User: The target is a SAM-dependent methyltransferase from Pseudomonadota, possibly a single domain of it.

Target sequence: MGWWTAKLFARVQAAGFYEDLHRRAVQLLPPSDGRHVWVDMGCGPGLVTRLAAAHGYHATGVDIDPAMIRQARRSVAGFVPQGGPAVEFMQGGLDMLGRLMYADVVSAASLLAVLPDRPAALYQLLTSLGPDGALLLIEPDASFTLGNAAAYRQRYRLGTDAWVMWLWAATRRPWRAVQLADVTVEGWITTRHPLLDGMVNAWILRRA

Starting minibinder: DDREDELKSFIDTLRELLADAEERGDDDMVRVLRKQLRRAERAYRSGRASYSLASFIIELADYIDR

Predicted complex (target, then binder):
């Protein structure tokens, strides 16, 4: 059962609109010349990890699911960024952050919404950051519904991959949507950056 | 027709999943994917892509949630 969801999620991450929104989110962070570290928690098949490496970071993707890690490693087989840092993938949970060096960026896409204890997860993500580090969260908004996804598809031509947006809208849990209150932490400045006409949010947290 | 090309893309994804399920011997997944693929292919051949695609996507999503 896990094998086919990993393969399906790899197909989802290959959709042009999906890759584009995650690229825009990654580009909210300054580019690196290979001197900075990015950890992508809950990396799945590795899209954000690869985008971070393309943005100049030493990027490590971490996921608890070994099927996701196998897909992620397959996605970079033979891929070498020109003049850029390597991409690595490791199986692990949030506790892995305590074993890694402090990161300049930590990202989590579609992760916080599915974890049972959001405050504890957020604490682990934030405490893994170096002194000038930033946390990037990418999460569907409560407005990402089948109806709004259908309206979006009518307004924009998404190509042959447009069915992926329907699948994403149909599989998300709207009652678990991440809101500002979920990502407001004392001592941290949170900014919201809307994507897909506001159906997805990029949240950036930096120390105050 | 954008809807027909979109349904073809979905069908190609189902075919890839089915091939992997067959290679792994996942008989339950093979049964589910063959049934869905036959229905999607019939809709494609009959030009019913715009009427059928959303229902195929919702059915797949329900199976994922299982």
């Amino acid at each position: 059962m896990g094998w086919w969801t990993a393969k399906l999620f790899a197909r989802v991450q290959a959709a042009g609109f999906y890759e584009d929104l995650h690229r825009r989110a990654v580009q909210l962070l300054p580019p690196s010349d290979g001197r900075h570290v990015w950890v992508d928690m809950g990396c799945g098949p590795g899209l954000v990890t690869r985008l971070a490496a393309a943005h100049g970071y030493h990027a490590t993707g971490v996921d608890i699911d070994p099927a996701m890690i196998r897909q992620a490693r397959r996605s970079v087989a033979g891929f070498v960024p020109q003049g850029g840092p390597a991409v690595e993938f490791m199986q692990g949970g949030l506790d892995m952050l305590g074993r890694l060096m402090y990161a300049d960026v930590v990202s989590a896409a579609s992760l916080l919404a599915v974890l049972p204890d959001r405050p504890a997860a957020l604490y682990q993500l934030l405490t893994s950051l170096g002194p000038d580090g930033a946390l990037l969260l990418i999460e569907p908004d409560a407005s990402f519904t089948l109806g709004n996804a259908a309206a979006y598809r009518q307004r924009y031509r998404l190509g042959t991959d447009a069915w992926v947006m329907w699948l994403w809208a149909a599989t998300r849990r709207p009652w678990r949507a991440v809101q500002l209150a979920d990502v407001t932490v004392e001592g941290w400045i949170t900014t919201r950056h809307p994507l897909l006409d506001g159906m997805v949010n990029a949240w950036i947290l930096r120390r105050a | 027709d954008d809807r027909e090309d979109e349904l073809k893309s979905f069908i190609d994804t189902l075919r890839e999943l089915l091939a992997d399920a067959e290679e792994r011997g996942d008989d339950d997944m093979v049964r589910v994917l063959r049934k869905q693929l036959r229905r999607a292919e019939r809709a494609y051949r009959s030009g019913r892509a715009s009427y059928s695609l959303a229902s195929f996507i919702i059915e797949l999503a329900d199976y994922i949630d299982r």

Reply: All structures and binding outcomes here are computational predictions, and none has been measured.

User: In the first round, would swapping the starting design for the L60->I, A61->G variant improve our hit?

Reply: No, it is a large predicted setback. In binder helix 3, L60 rests against target L167 and A61 against target A170. I60 meets target W4 instead, G61 has no steady partner, and binder A54 and I57 lose contact with target W166. Glycine may loosen the helix, though the two mutations cannot be separated. The start remains the incumbent.

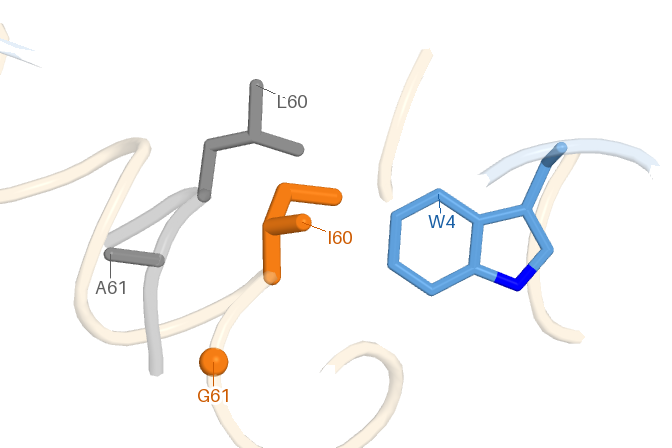
L60->I and A61->G near target W4, with the old binder laid onto the new pose, old side chains gray, new ones orange and target residues blue. In every panel, a dashed line is a polar contact in that particular model; some don't hold up in repeat predictions, and the text doesn't count them.

User: Does E6->Q make it bind better?

Reply: No, predicted binding is far worse. Binder E6, in helix 1, forms a salt bridge with target R153 and hydrogen-bonds to the backbone of target W163. The variant cannot be placed reliably on the target. Glutamine is similar in size but neutral, which suggests the charge matters.

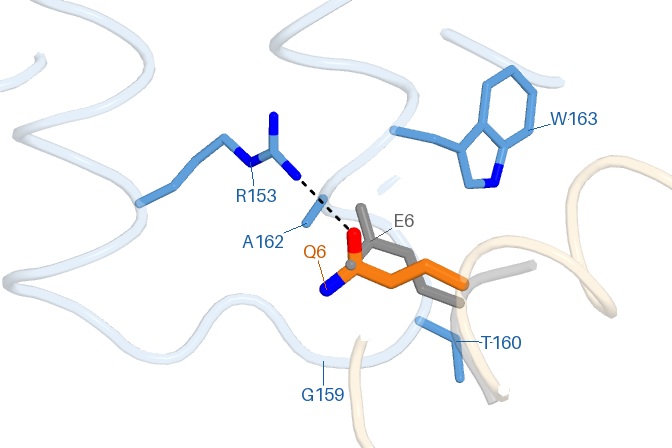
E6->Q beside target R153, A162 and W163.

User: Is Y63->I likely to gain or lose affinity?

Reply: Likely neither; predicted affinity holds. Either side chain leans from helix 3 onto target W4, so the ring seems dispensable. Binder L53 loses its contact with target W163 at no evident cost. The incumbent stays.

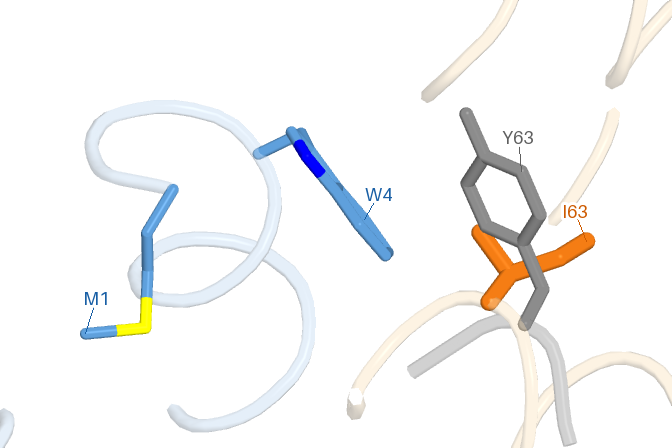
Y63->I beside target M1 and W4.

User: Compared with the incumbent, does T13->W with I64->M improve binding?

Reply: No, computed binding is on a par, and neither is kept. In helix 1, binder W13 trades threonine's hydrogen bond to target R11 for packing across R11, W163 and L167. In helix 3, binder M64 keeps target W4 but loses L8. Gains and losses may cancel.

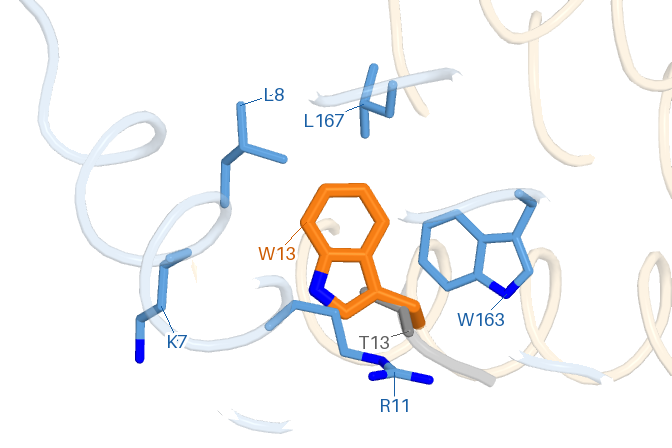
T13->W among target R11, W163 and L167.

User: Would D2->G with Y63->Q be worth keeping?

Reply: Not especially; modelled binding barely changes, so the incumbent stands. Binder D2, in the opening loop, gives up a salt bridge to target R157, while binder Q63 still touches target W4. Neither that bridge nor the tyrosine appears essential.

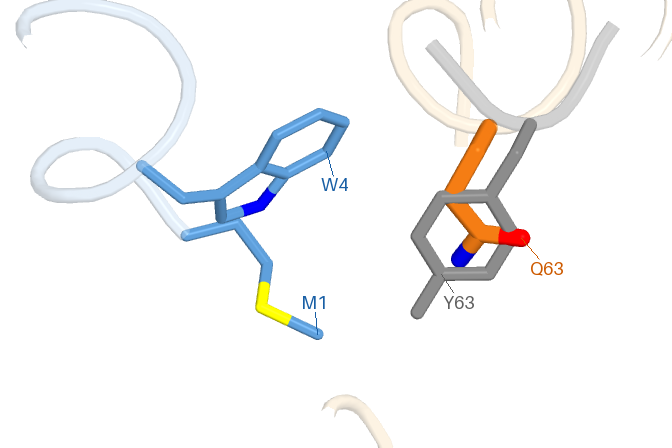
Y63->Q beside target M1 and W4.

User: How does E6->D affect the favourability of binding?

Reply: It goes down in the prediction. Aspartate keeps the salt bridge to target R153 but loses the hydrogen bond to the backbone of target W163, and binder S9 lets go of target T160. Charge alone seems insufficient, and glutamate's extra reach probably matters too.

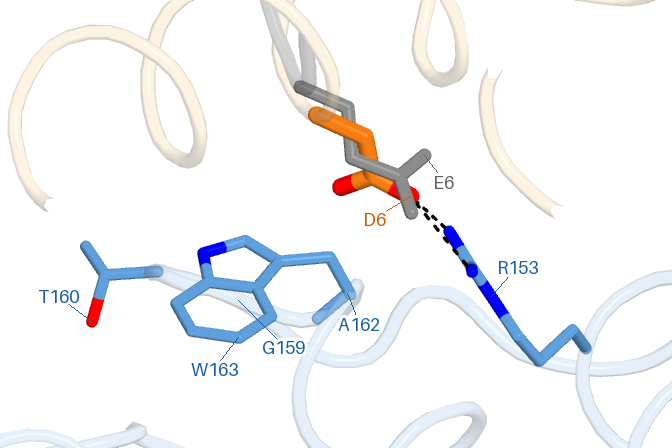
E6->D beside target R153, T160 and W163.

User: Would replacing the incumbent with the I64->F, R66->K variant be an improvement?

Reply: No, a predicted setback. Binder F64 touches target W4 and L8 as isoleucine does, and the binder's terminal residue 66 has no steady partner either way. Binder D65 gains a salt bridge to target R173, while binder L60 loses target L167. The bulkier ring may disturb nearby packing, but the contacts do not settle the cause.

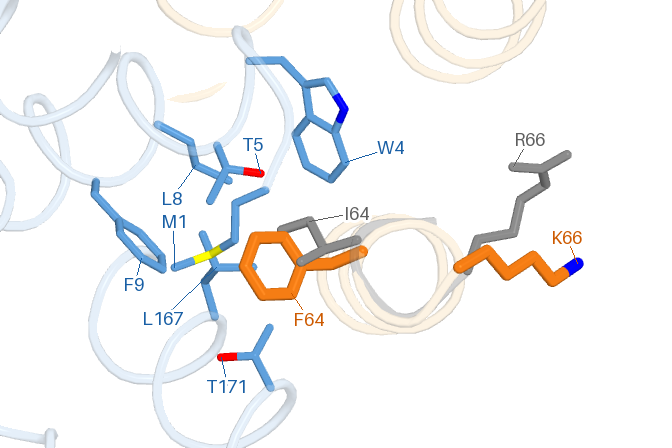
I64->F and R66->K with target W4, L8 and L167.

User: Does S9->L with E16->F strengthen binding?

Reply: No, it is expected to bind far worse, and no dependable arrangement emerges. In helix 1, binder S9 hydrogen-bonds to target R11, W163 and the T160 backbone, whereas binder E16 only grazes target K7. Leucine's side chain cannot make those bonds, a plausible cause, though E16->F may contribute.

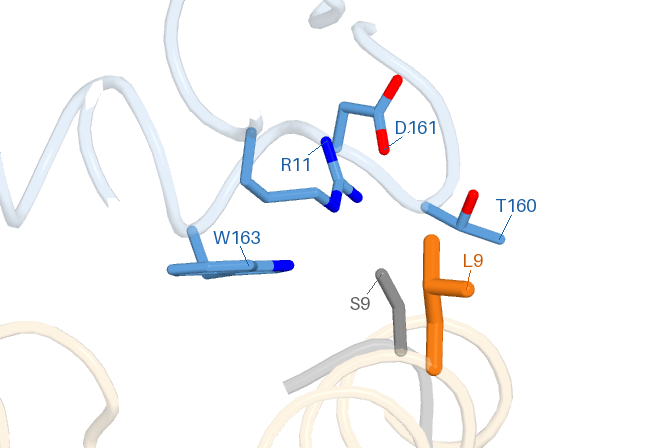
S9->L laid onto the earlier pose, near target R11, T160 and W163.

User: Should F10->D with I57->F gain or lose affinity?

Reply: It is predicted to lose a great deal. Binder F10 in helix 1 and I57 in helix 3 both press against target W163, and I57 also meets target W166 and L167. The variant's placement is uncertain. Aspartate puts a charge against a hydrophobic patch and phenylalanine may crowd it; either could be responsible.

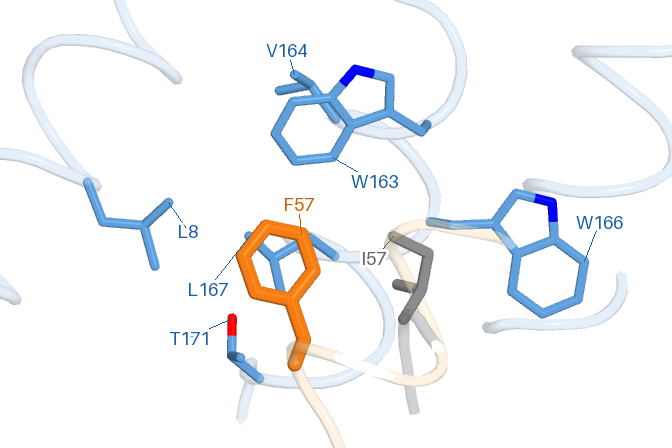
I57->F laid onto the earlier pose, near target W163, W166 and L167.

User: Does the D2->Q, L17->M version bind better than the incumbent?

Reply: No, predicted binding declines sharply, leaving no trustworthy model of the complex. In the incumbent, D2 pairs with target R157, and L17 in helix 1 lies against target K7. Since D2 is dispensable in an earlier round, suspicion falls on the more flexible methionine, without proof.

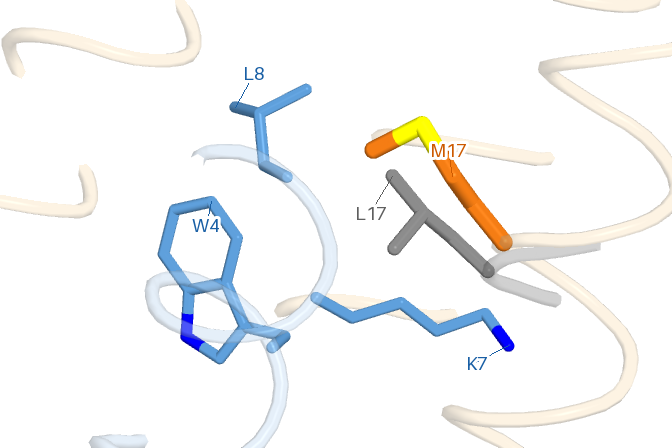
L17->M laid onto the earlier pose, near target W4, K7 and L8.

User: If S9->D and I57->M were adopted, would they be worth keeping?

Reply: Yes, predicted binding improves, and both enter the incumbent. Binder D9 turns serine's hydrogen bond with target R11 into a salt bridge and still hydrogen-bonds to target W163. Binder M57 keeps the contacts with target W163, W166 and L167, while binder I58 and A61 gain target L146 and T171, respectively. The new charge pair is an attractive explanation, but neither mutation is tested alone.

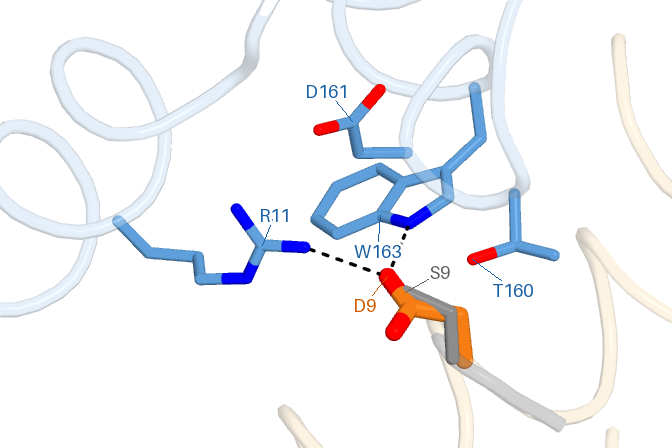
S9->D beside target R11, T160 and W163.

User: What do E6->K and M29->G do to the favourability of binding?

Reply: It is predicted to fall steeply, with no reliable docking. Lysine puts a positive charge where binder E6 pairs with target R153. Glycine removes the helix 2 side chain that touches target W3 and W4. Both repulsion and lost packing are plausible.

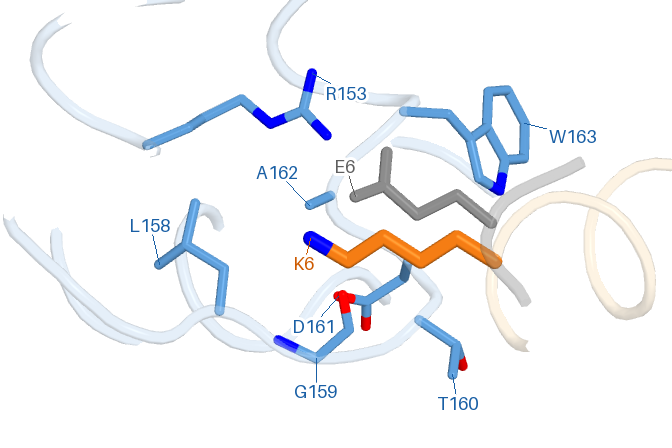
E6->K laid onto the earlier pose, near target R153, A162 and W163.

User: Would moving to D20->E with M57->W improve our hit?

Reply: No, it is a large computed setback, and the new contacts are uncertain. Binder D20, in helix 1, forms a salt bridge with target K7 and touches target W3. Glutamate preserves that charge, whereas tryptophan adds much bulk against target W163, W166 and L167. Crowding seems the likelier cause.

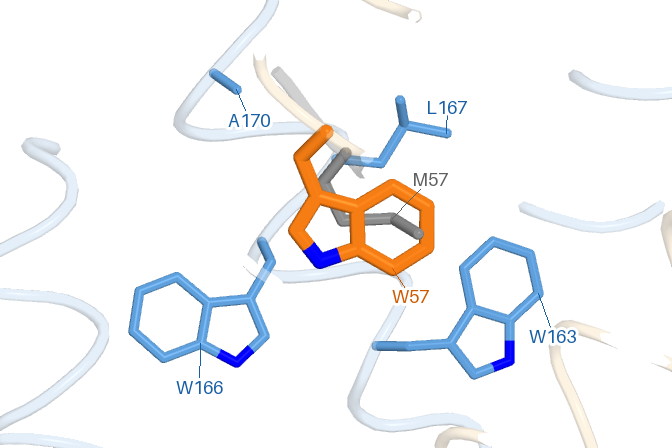
M57->W among target W163, W166, L167 and A170.

User: Does D5->N with M57->E make it bind better?

Reply: No, predicted binding is far worse, with no convincing fit. Binder D5 in helix 1 rests on target T160, and binder M57 sits in the target's hydrophobic patch. Burying glutamate there would probably be costly, although the effect of D5->N is not isolated.

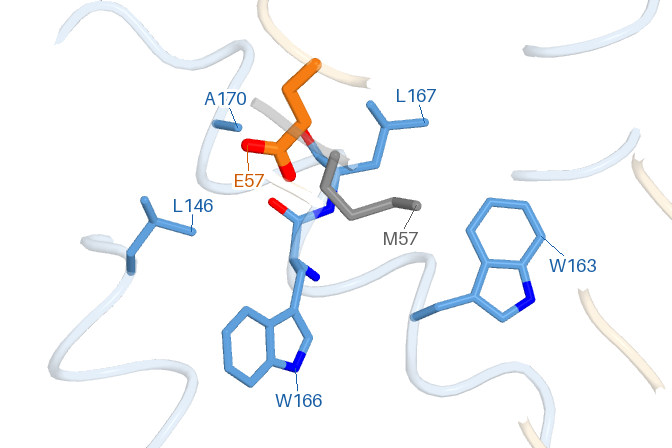
M57->E laid onto the earlier pose, near target W163, W166 and L167.

User: Is R3->F likely to gain or lose affinity?

Reply: It is predicted to gain, and F3 joins the incumbent. Binder R3, in helix 1, holds a positive charge close to target R153. Phenylalanine instead lies against R153 and target W166. This single mutation earns the credit, probably by relieving repulsion and adding aromatic packing.

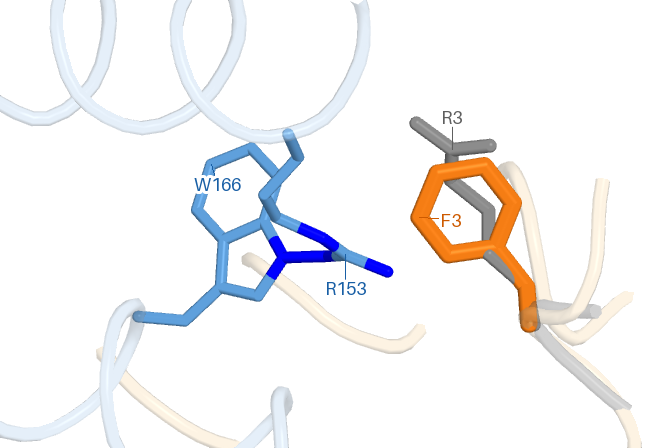
R3->F beside target R153 and W166.

User: Against that incumbent, does A54->Q with M57->V improve binding?

Reply: Yes, modelled binding improves, and both are carried forward. In helix 3, Q54 still meets target W166, and V57 still meets target W163, W166 and L167. Helix 1 contacts shift: binder T13 regains a hydrogen bond to target R11 and binder L17 reaches target L8, while binder F3 leaves target R153 and binder E6 and D9 lose packing with target W163. Compact valine may let the helices settle differently, but glutamine could contribute too.

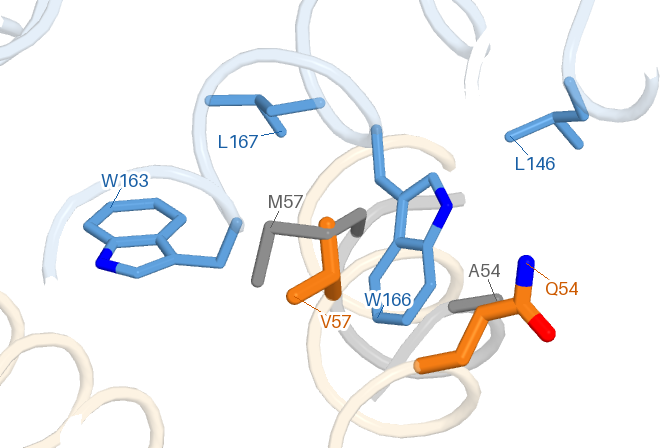
M57->V and A54->Q with target L146, W163, W166 and L167.

User: Would L60->F with D65->L be worth adopting?

Reply: Not especially; predicted binding barely moves, so the incumbent stays. In helix 3, F60 keeps target W3 and L167 and adds L8. Binder L65 settles against target T171, which aspartate only brushes. The contacts do not explain why this extra packing brings no benefit.

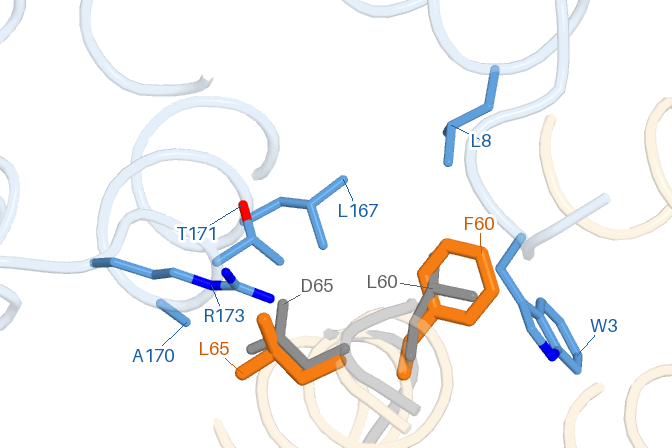
L60->F and D65->L with target W3, L8, L167 and T171.

User: How is the favourability of binding affected by E16->R with D65->E?

Reply: It drops greatly in the prediction, and the binder cannot be positioned with confidence. In the incumbent, E16 only skims target K7, and D65 skims target A170, T171 and R173. Arginine might repel K7, but such light contacts explain little. Neither mutation is kept.

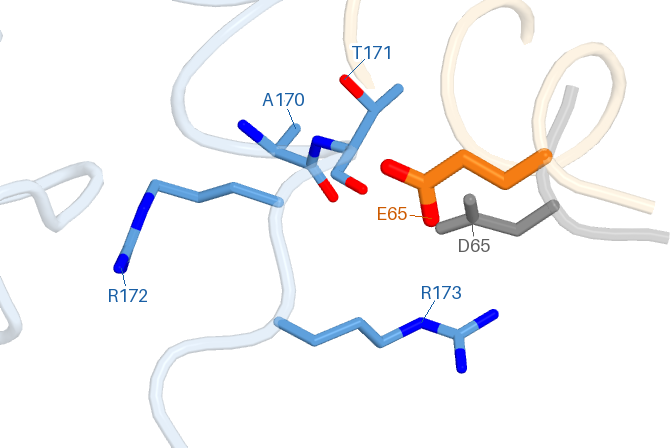
D65->E laid onto the earlier pose, near target A170, T171 and R173.

User: Which design is best overall?

Reply: The incumbent carrying R3->F, S9->D, A54->Q and I57->V, the last by way of methionine. It is predicted to bind far better than the start, with a confidently modelled interface.

Final sequence: DDFEDELKDFIDTLRELLADAEERGDDDMVRVLRKQLRRAERAYRSGRASYSLQSFVIELADYIDR

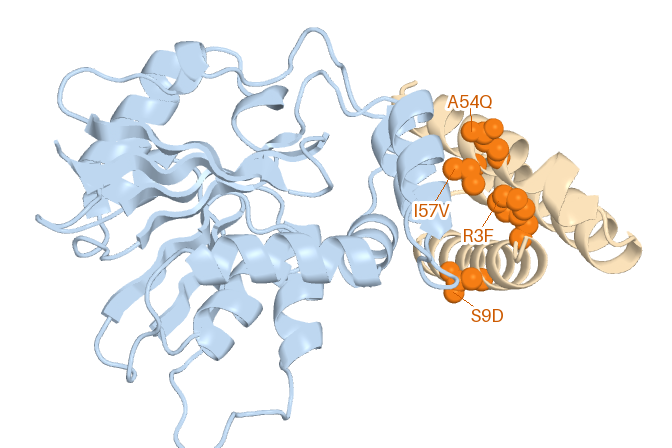
The whole final complex, with the target pale blue, the binder pale orange and side chains that differ from the start as orange spheres.

User: What does this target want from a binder?

Reply: The predictions favor hydrophobic cover for target W163, W166 and L167, supplied by binder F3, F10, L53, V57 and L60, with Q54 alongside. Position 57 suits a nonpolar side chain of modest size. Binder M29, V32, L33, Y63 and I64 extend the packing around target W3, and position 63 appears tolerant of change.

Beside that patch, they favor acids facing the target's arginines: glutamate at binder position 6, long enough to reach both target R153 and the W163 backbone, and aspartate at position 9, which joins binder T13 in engaging target R11.

They argue against a positive charge near target R153, and against shortening or neutralizing binder E6. On the less certain evidence of paired mutations, the binder should also avoid aromatic bulk at 57 or 64, acids at 10 or 57, leucine at 9, methionine at 17, replacing E16, and glycine at helical contact positions.